Q: The target is an HPt domain-containing protein from Myxococcia: MSLDMAKYRSIFLEEATDHLGEISRALFELEKEMANAEAIDTLFRMAHSIKSMAASLGYDAVADLSHRMEDRMEGIRAGGRVRSQDELALLFRALEALEAMVEAVSNEEDPTPADEALLALLGKETAEAAPSETLSDGSVPDAESQPGPSVPIQPDRVGGEPKKVRR

The starting binder is a nanobody: EVQLVESGGGVVQPGRSLRLSCAASGFSIMEYYMHWVRQAPGKGLEWIGNIFYRGRTNYNPSLKSLVTISRDDSTNTLYLQMNSLRAEDTAIYYCARSEIPFSVFDYWGKGTLVTVSS

Computed backbone of the complex, before any changes:
């Protein structure tokens, strides 16, 4: 596969748009029921997926906002619920910012980084957005994807199909 | 330990259908992008498609009308249904796992050979 930024951008847009739709639906469900475990899980997984895709393609603004959302969602998941209406509103603001960034990518423009105030509210302090602190550390080792591989992923050297040079 | 084991390959006549299986262990297939990739003799790898959360699928546009990817979460098994097989579908078929919908497979299997011959 040749390096084909148009193809990778297209795949990113299709998947990111799907994931944003899932986030929107899950936030609507959390508006009805703040302890909806399925919706919380959906939000976390979708933010993680968008972050991983964006990081691999070098869309740093998208990756950073998604990472902050993921950190927030990890705390929510550990507590089993969205902790306040302010926290829910914060997540809706993050969704809108993420949608604007994905729209910029669709127009072949660089996404504008999210407002610093939004990033700060998502990242650490929960006083305005959530009533309680969580000590759960959301910094999981993230497999940093190599963007646009020069070759397709090869089987692990131990996979037993070493047609390519074993490395 | 993560393992992926393909099965269901063999010799099949042109025009027939074949379903391949990939038994996964060590992780839940619903949590990752699961892919099918093939390599015809003397050719590079060709991505067939993937399946992700809640069954969302993506396909190589050139193969979309000929293949269907599905999974059974209860048996942790990925499937590839191929229809109207032709000689050019002769290849080793691999299943693979990734965190993103494109490239960067972190695990894949040994493959299963499909030979389409009259």
């Amino acid at each position: 596969m040749s390096l084909d930024m148009a193809k990778y951008r297209s795949i990113f847009l299709e998947e990111a748009t799907d994931h944003l739709g899932e986030i929107s639906r899950a936030l609507f469900e959390l508006e009805k029921e703040m302890a909806n475990a399925e919706a919380i899980d959906t939000l976390f997984r979708m933010a993680h997926s968008i972050k991983s895709m964006a990081a691999s393609l070098g869309y740093d603004a998208v990756a950073d906002l998604s990472h902050r959302m993921e950190d927030r969602m990890e705390g929510i998941r550990a507590g089993g619920r969205v902790r306040s209406q302010d926290e829910l509103a914060l997540l809706f603001r993050a969704l809108e910012a993420l949608e604007a960034m994905v729209e910029a990518v669709s127009n072949e423009e660089d996404p504008t980084p999210a407002d610093e105030a939004l990033l700060a509210l998502l990242g650490k302090e929960t006083a305005e957005a959530a009533p309680s602190e969580t000590l759960s550390d959301g910094s999981v080792p993230d497999a940093e994807s190599q963007p646009g591989p020069s070759v397709p992923i090869q089987p692990d050297r131990v996979g037993g199909e070493p047609k390519k040079v074993r490395r | 330990e993560v393992q992926l084991v393909e099965s269901g390959g063999g010799v099949v006549q042109p025009g027939r259908s074949l379903r391949l299986s990939c038994a996964a262990s060590g992780f839940s297939i619903m949590e990752y992008y699961m892919h099918w990739v093939r390599q015809a003799p003397g050719k590079g790898l060709e991505w067939i498609g993937n399946i992700f959360y809640r069954g969302r699928t993506n396909y190589n546009p050139s193969l979309k009308s000929l293949v269907t990817i599905s999974r059974d979460d209860s048996t942790n098994t990925l499937y590839l249904q191929m229809n109207s097989l032709r000689a050019e579908d002769t290849a080793i078929y691999y299943c693979a796992r990734s965190e993103i919908p494109f490239s960067v497979f972190d695990y894949w299997g040994k493959g299963t050979l499909v030979t389409v011959s009259s």

Where do they meet?

A: Mainly on the target's helices. The binder's CDR2 faces charged target residues, including E15, D18, E22 and R45, while CDR3 covers a hydrophobic patch formed by target Y8, I11, M53 and L57. Numbering is sequential along each chain, with no antibody scheme. All structures and binding changes here are computed predictions, not experimental observations.

Q: What does Y53K+R56Y do in the binder's CDR2?

A: It is predicted to impair binding. Originally, Y53 hydrogen-bonds to target T42 and rests against R45 and M46, while R56 forms salt bridges with target E15 and D18. The variant cannot be placed reliably, and neither substitution can be blamed alone.

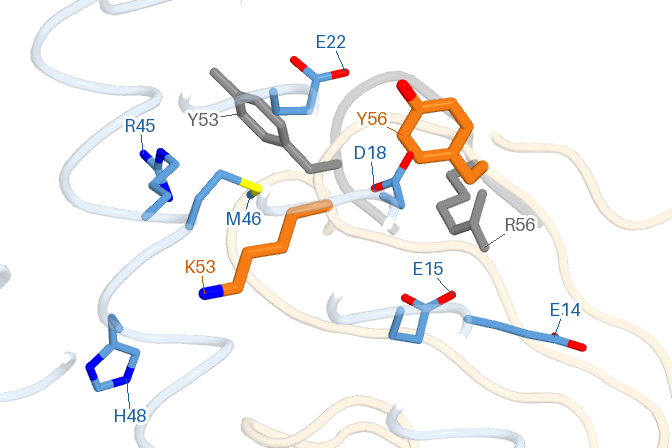
Y53K+R56Y overlaid on the earlier pose near target E15, D18 and R45, with old side chains gray, new ones orange and target residues blue. The close-ups each come from a single predicted structure, whose polar contacts are dashed; the description keeps to bonds found in a majority of the models.

Q: And P101H+S103D, in CDR3?

A: The modelled interface deteriorates. P101 normally sits against target I11, E15 and M53, and S103 against target P149. The new contacts are uncertain, though these polar replacements may suit the largely hydrophobic surroundings poorly.

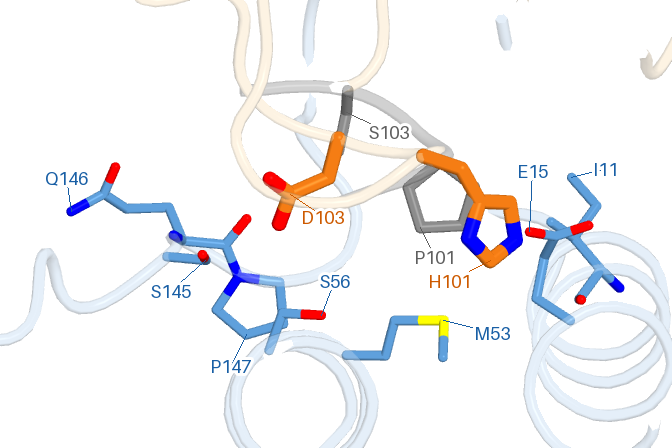
P101H+S103D overlaid on the earlier pose near target I11, E15 and M53.

Q: What about R54N, in CDR2?

A: This is predicted to impair binding, so the start remains the running best. R54 forms salt bridges with target E22 and E38, despite lying near the target's positive R25. No dependable pose emerges for asparagine, but losing the charge plausibly costs more than it relieves.

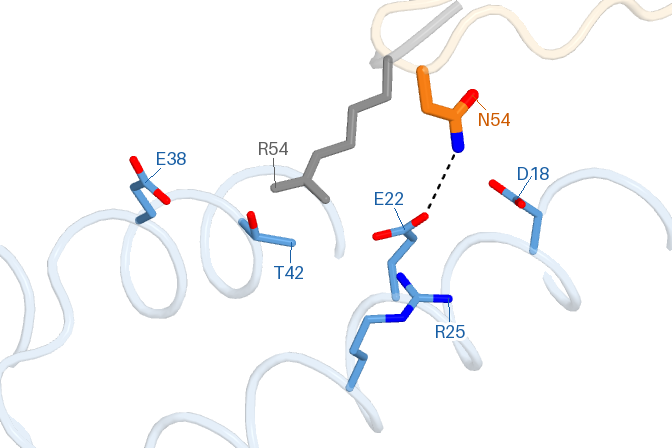
R54N beside target E22, R25 and E38.

Q: How does S103P fare?

A: The modelled interface improves, and S103P is carried forward. The pose shifts, and where serine touched P149 in a target loop, proline meets the target's helical Y8. Its ring may suit that aromatic neighbour and stiffen CDR3.

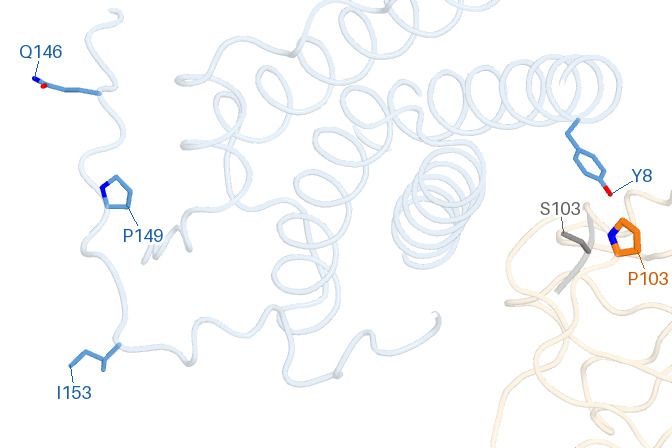
S103P with target Y8 and P149.

Q: What happens with I100T, also in CDR3?

A: It is predicted to improve binding and joins the running best. Threonine touches target S52 and M53, as isoleucine did, while the binder shifts and its Y53 gains a hydrogen bond to target D41. A smaller side chain may let the loop settle better.

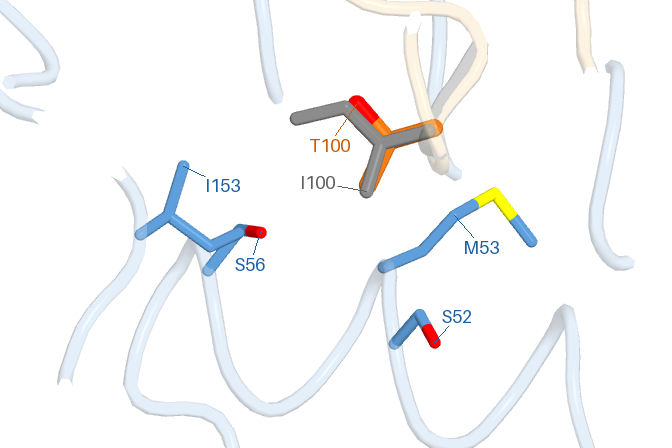
I100T near target S52 and M53, with the old binder overlaid on the new pose.

Q: And its neighbour, with P101E?

A: The modelled interface deteriorates sharply. Proline lies against target I11, E15 and M53, whereas the glutamate variant has no trustworthy pose. An acid might repel E15, and removing proline may loosen the loop.

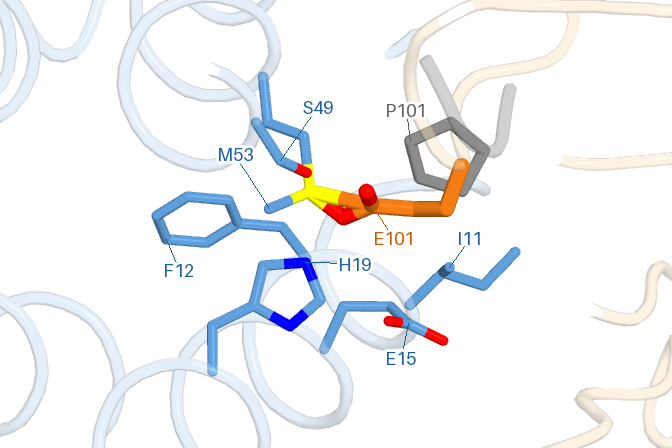
P101E among target I11, E15 and M53.

Q: What does R56F do?

A: It is predicted to impair binding greatly. Phenylalanine cannot reproduce arginine's salt bridges to target E15 and D18. That is the likely cause, although the variant's placement is unresolved.

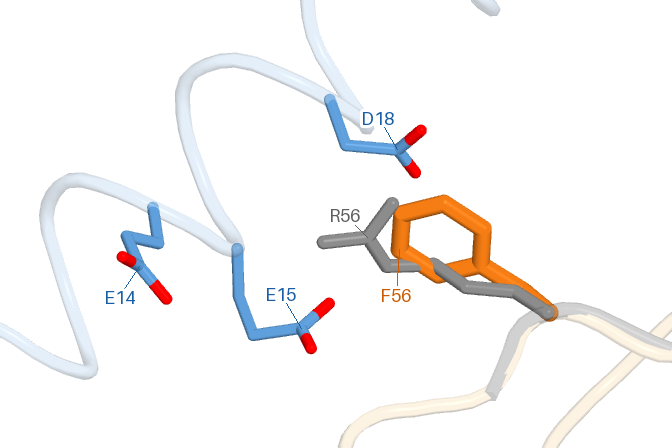
R56F overlaid on the earlier pose beside target E14, E15 and D18.

Q: How about Y53R+R56H?

A: There is a large deterioration in the modelled interface. In the running best, Y53 hydrogen-bonds to target D41 and touches T42, R45 and M46, while R56 pairs with target E15 and D18. No reliable pose shows the replacements. Arginine might repel target R45 and histidine is mostly uncharged, but their effects cannot be separated.

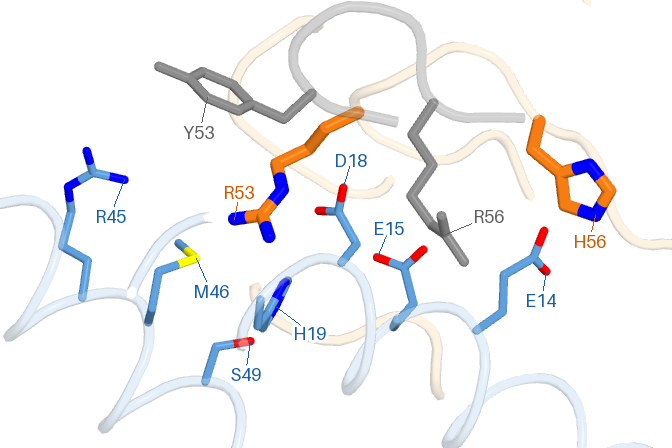
Y53R+R56H with target E15, D18, R45 and M46.

Q: What comes of Y53E+T100V?

A: The pair is predicted to improve binding, and both enter the running best. E53 trades tyrosine's contacts for a salt bridge with target R45, and V100, similar in shape to threonine, still touches target S52 and M53. As the pose shifts, the binder's framework W47 reaches target I11. Binder R54 leaves target E38 and T42 to pair with D18 and lie against E22, while binder R56 loses its packing against target E15 but keeps the salt bridge. Neither substitution earns the credit alone.

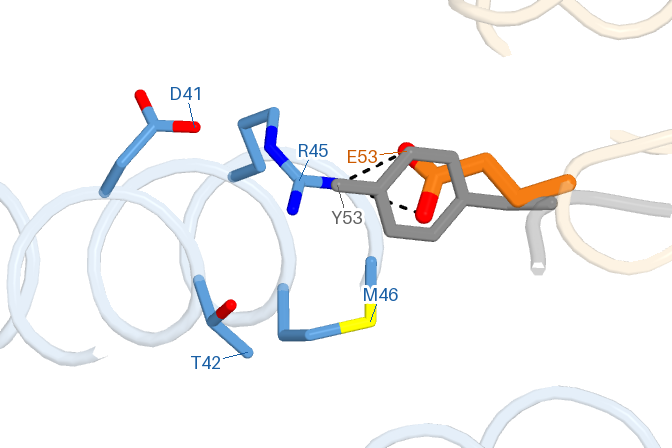
Y53E beside target D41, T42, R45 and M46.

Q: What about F102R, in CDR3?

A: The modelled interface deteriorates severely. F102 nestles among target Y8, I11, F12, M53, S56 and L57. Arginine yields no credible pose, probably because this mostly hydrophobic pocket accommodates charge poorly.

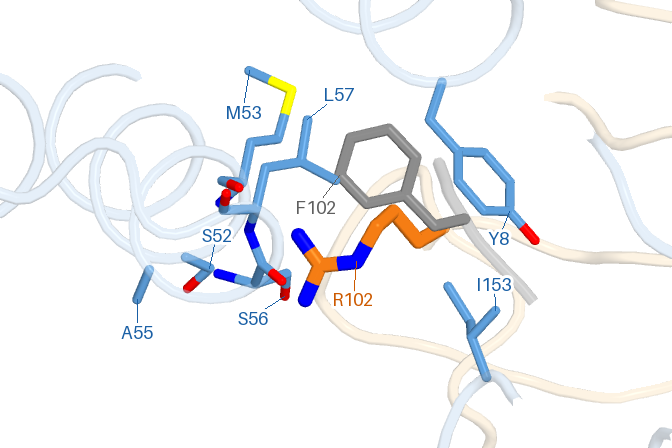
F102R overlaid on the earlier pose near target Y8, M53 and L57.

Q: And R54F?

A: It is predicted to impair binding greatly. Phenylalanine touches target E22 and T42 but gives up arginine's salt bridge to D18, and binder W47 slips off target I11 as the pose shifts. Gains elsewhere, including a hydrogen bond from binder N58 to target E15, do not compensate. As with R54N, the positive charge seems to matter.

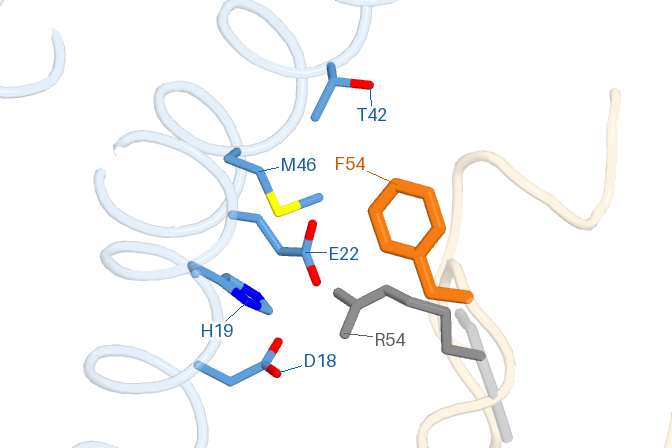
R54F with target D18, E22 and T42.

Q: How does R56F fare in the present running best?

A: Again the modelled interface deteriorates sharply. Arginine still pairs with target E15 and D18 here, and without it the binder cannot be placed with confidence.

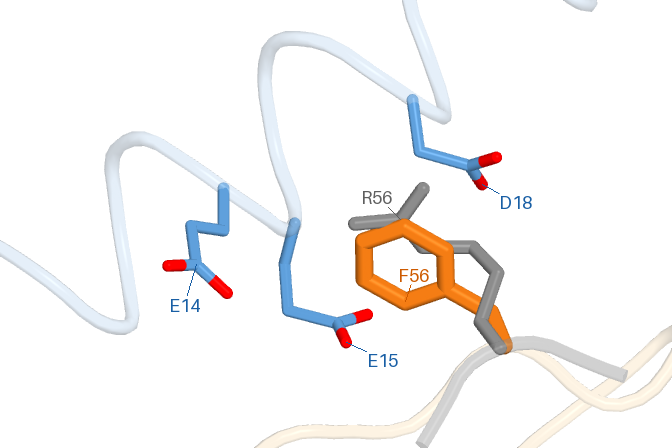
R56F beside target E14, E15 and D18.

Q: What about F102W?

A: It is predicted to impair binding. Tryptophan keeps phenylalanine's partners and adds a hydrogen bond to target S56. The pose shifts, giving binder E99 a hydrogen bond to target S52 but parting binder W47 from target I11. The contacts do not clearly explain the result; the larger ring may fit less comfortably.

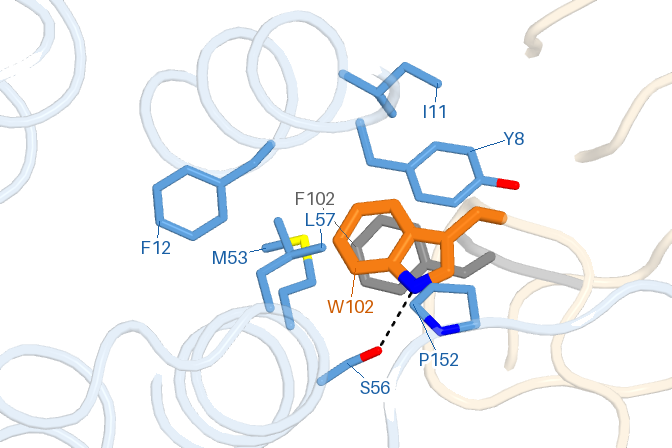
F102W among target Y8, F12, M53, S56 and L57.

Q: And E53Y+V100G?

A: The modelled interface deteriorates greatly. Tyrosine replaces the salt bridge to target R45 with packing and with hydrogen bonds to target D41 and T42, while glycine loses valine's hold on target S52 and M53. Binder R54 swings back to target E38, and binder W47 leaves target I11. Since earlier running bests carried Y53, glycine is the likelier cause, though this comparison does not isolate it.

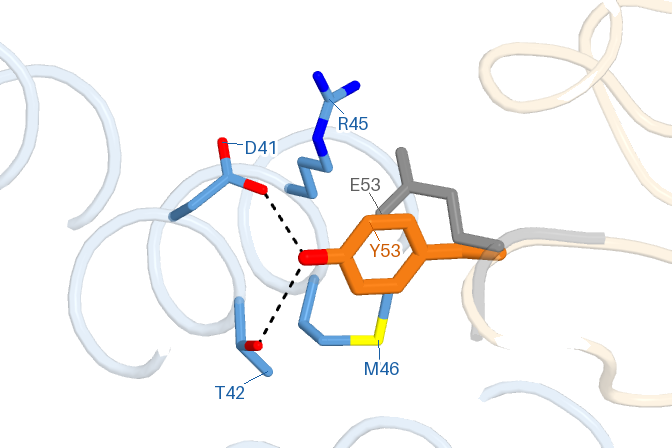
E53Y near target D41, T42 and R45, with the old binder overlaid on the new pose.

Q: What does F102I do?

A: It is predicted to impair binding. Of phenylalanine's target partners, isoleucine reaches only Y8 and L57. It probably underfills the pocket, even though the shifted binder gains a hydrogen bond from N58 to target E15.

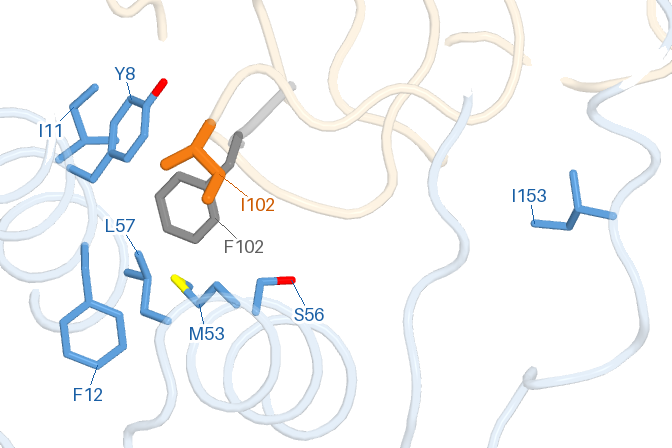
F102I among target Y8, I11, F12, M53 and L57.

Q: Which design is best overall?

A: The one carrying Y53E+I100V+S103P, which is predicted to improve binding greatly over the start and has a confidently modelled interface: EVQLVESGGGVVQPGRSLRLSCAASGFSIMEYYMHWVRQAPGKGLEWIGNIFERGRTNYNPSLKSLVTISRDDSTNTLYLQMNSLRAEDTAIYYCARSEVPFPVFDYWGKGTLVTVSS

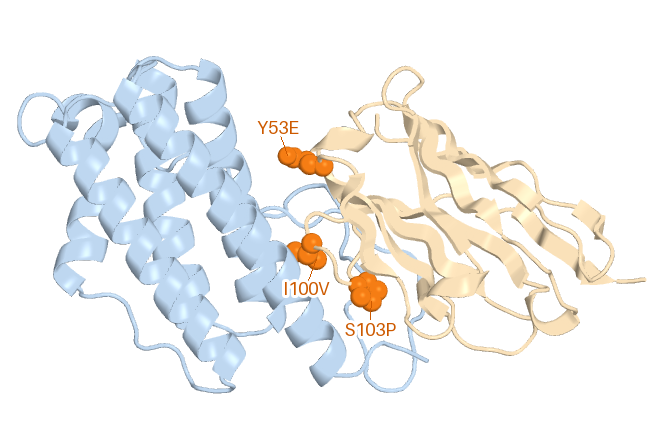
The final complex, with the target pale blue, the binder pale orange and side chains differing from the start as orange spheres.

Q: What does this target want from a binder?

A: The predictions favor a hydrophobic CDR3 beside a charge-matched CDR2. At binder position 102, phenylalanine suits the pocket around target Y8, F12 and M53 better than tryptophan or isoleucine. Prolines at 101 and 103 flank it, with a small branched residue, valine or threonine, at 100.

In CDR2, the predictions favor arginines at 54 and 56 facing the target's acidic E15, D18 and E22. Glutamate at 53 complements target R45, though its benefit appears only alongside T100V. The changes to avoid are removing either arginine, putting charge at 101 or 102 and, probably, reducing 100 to glycine.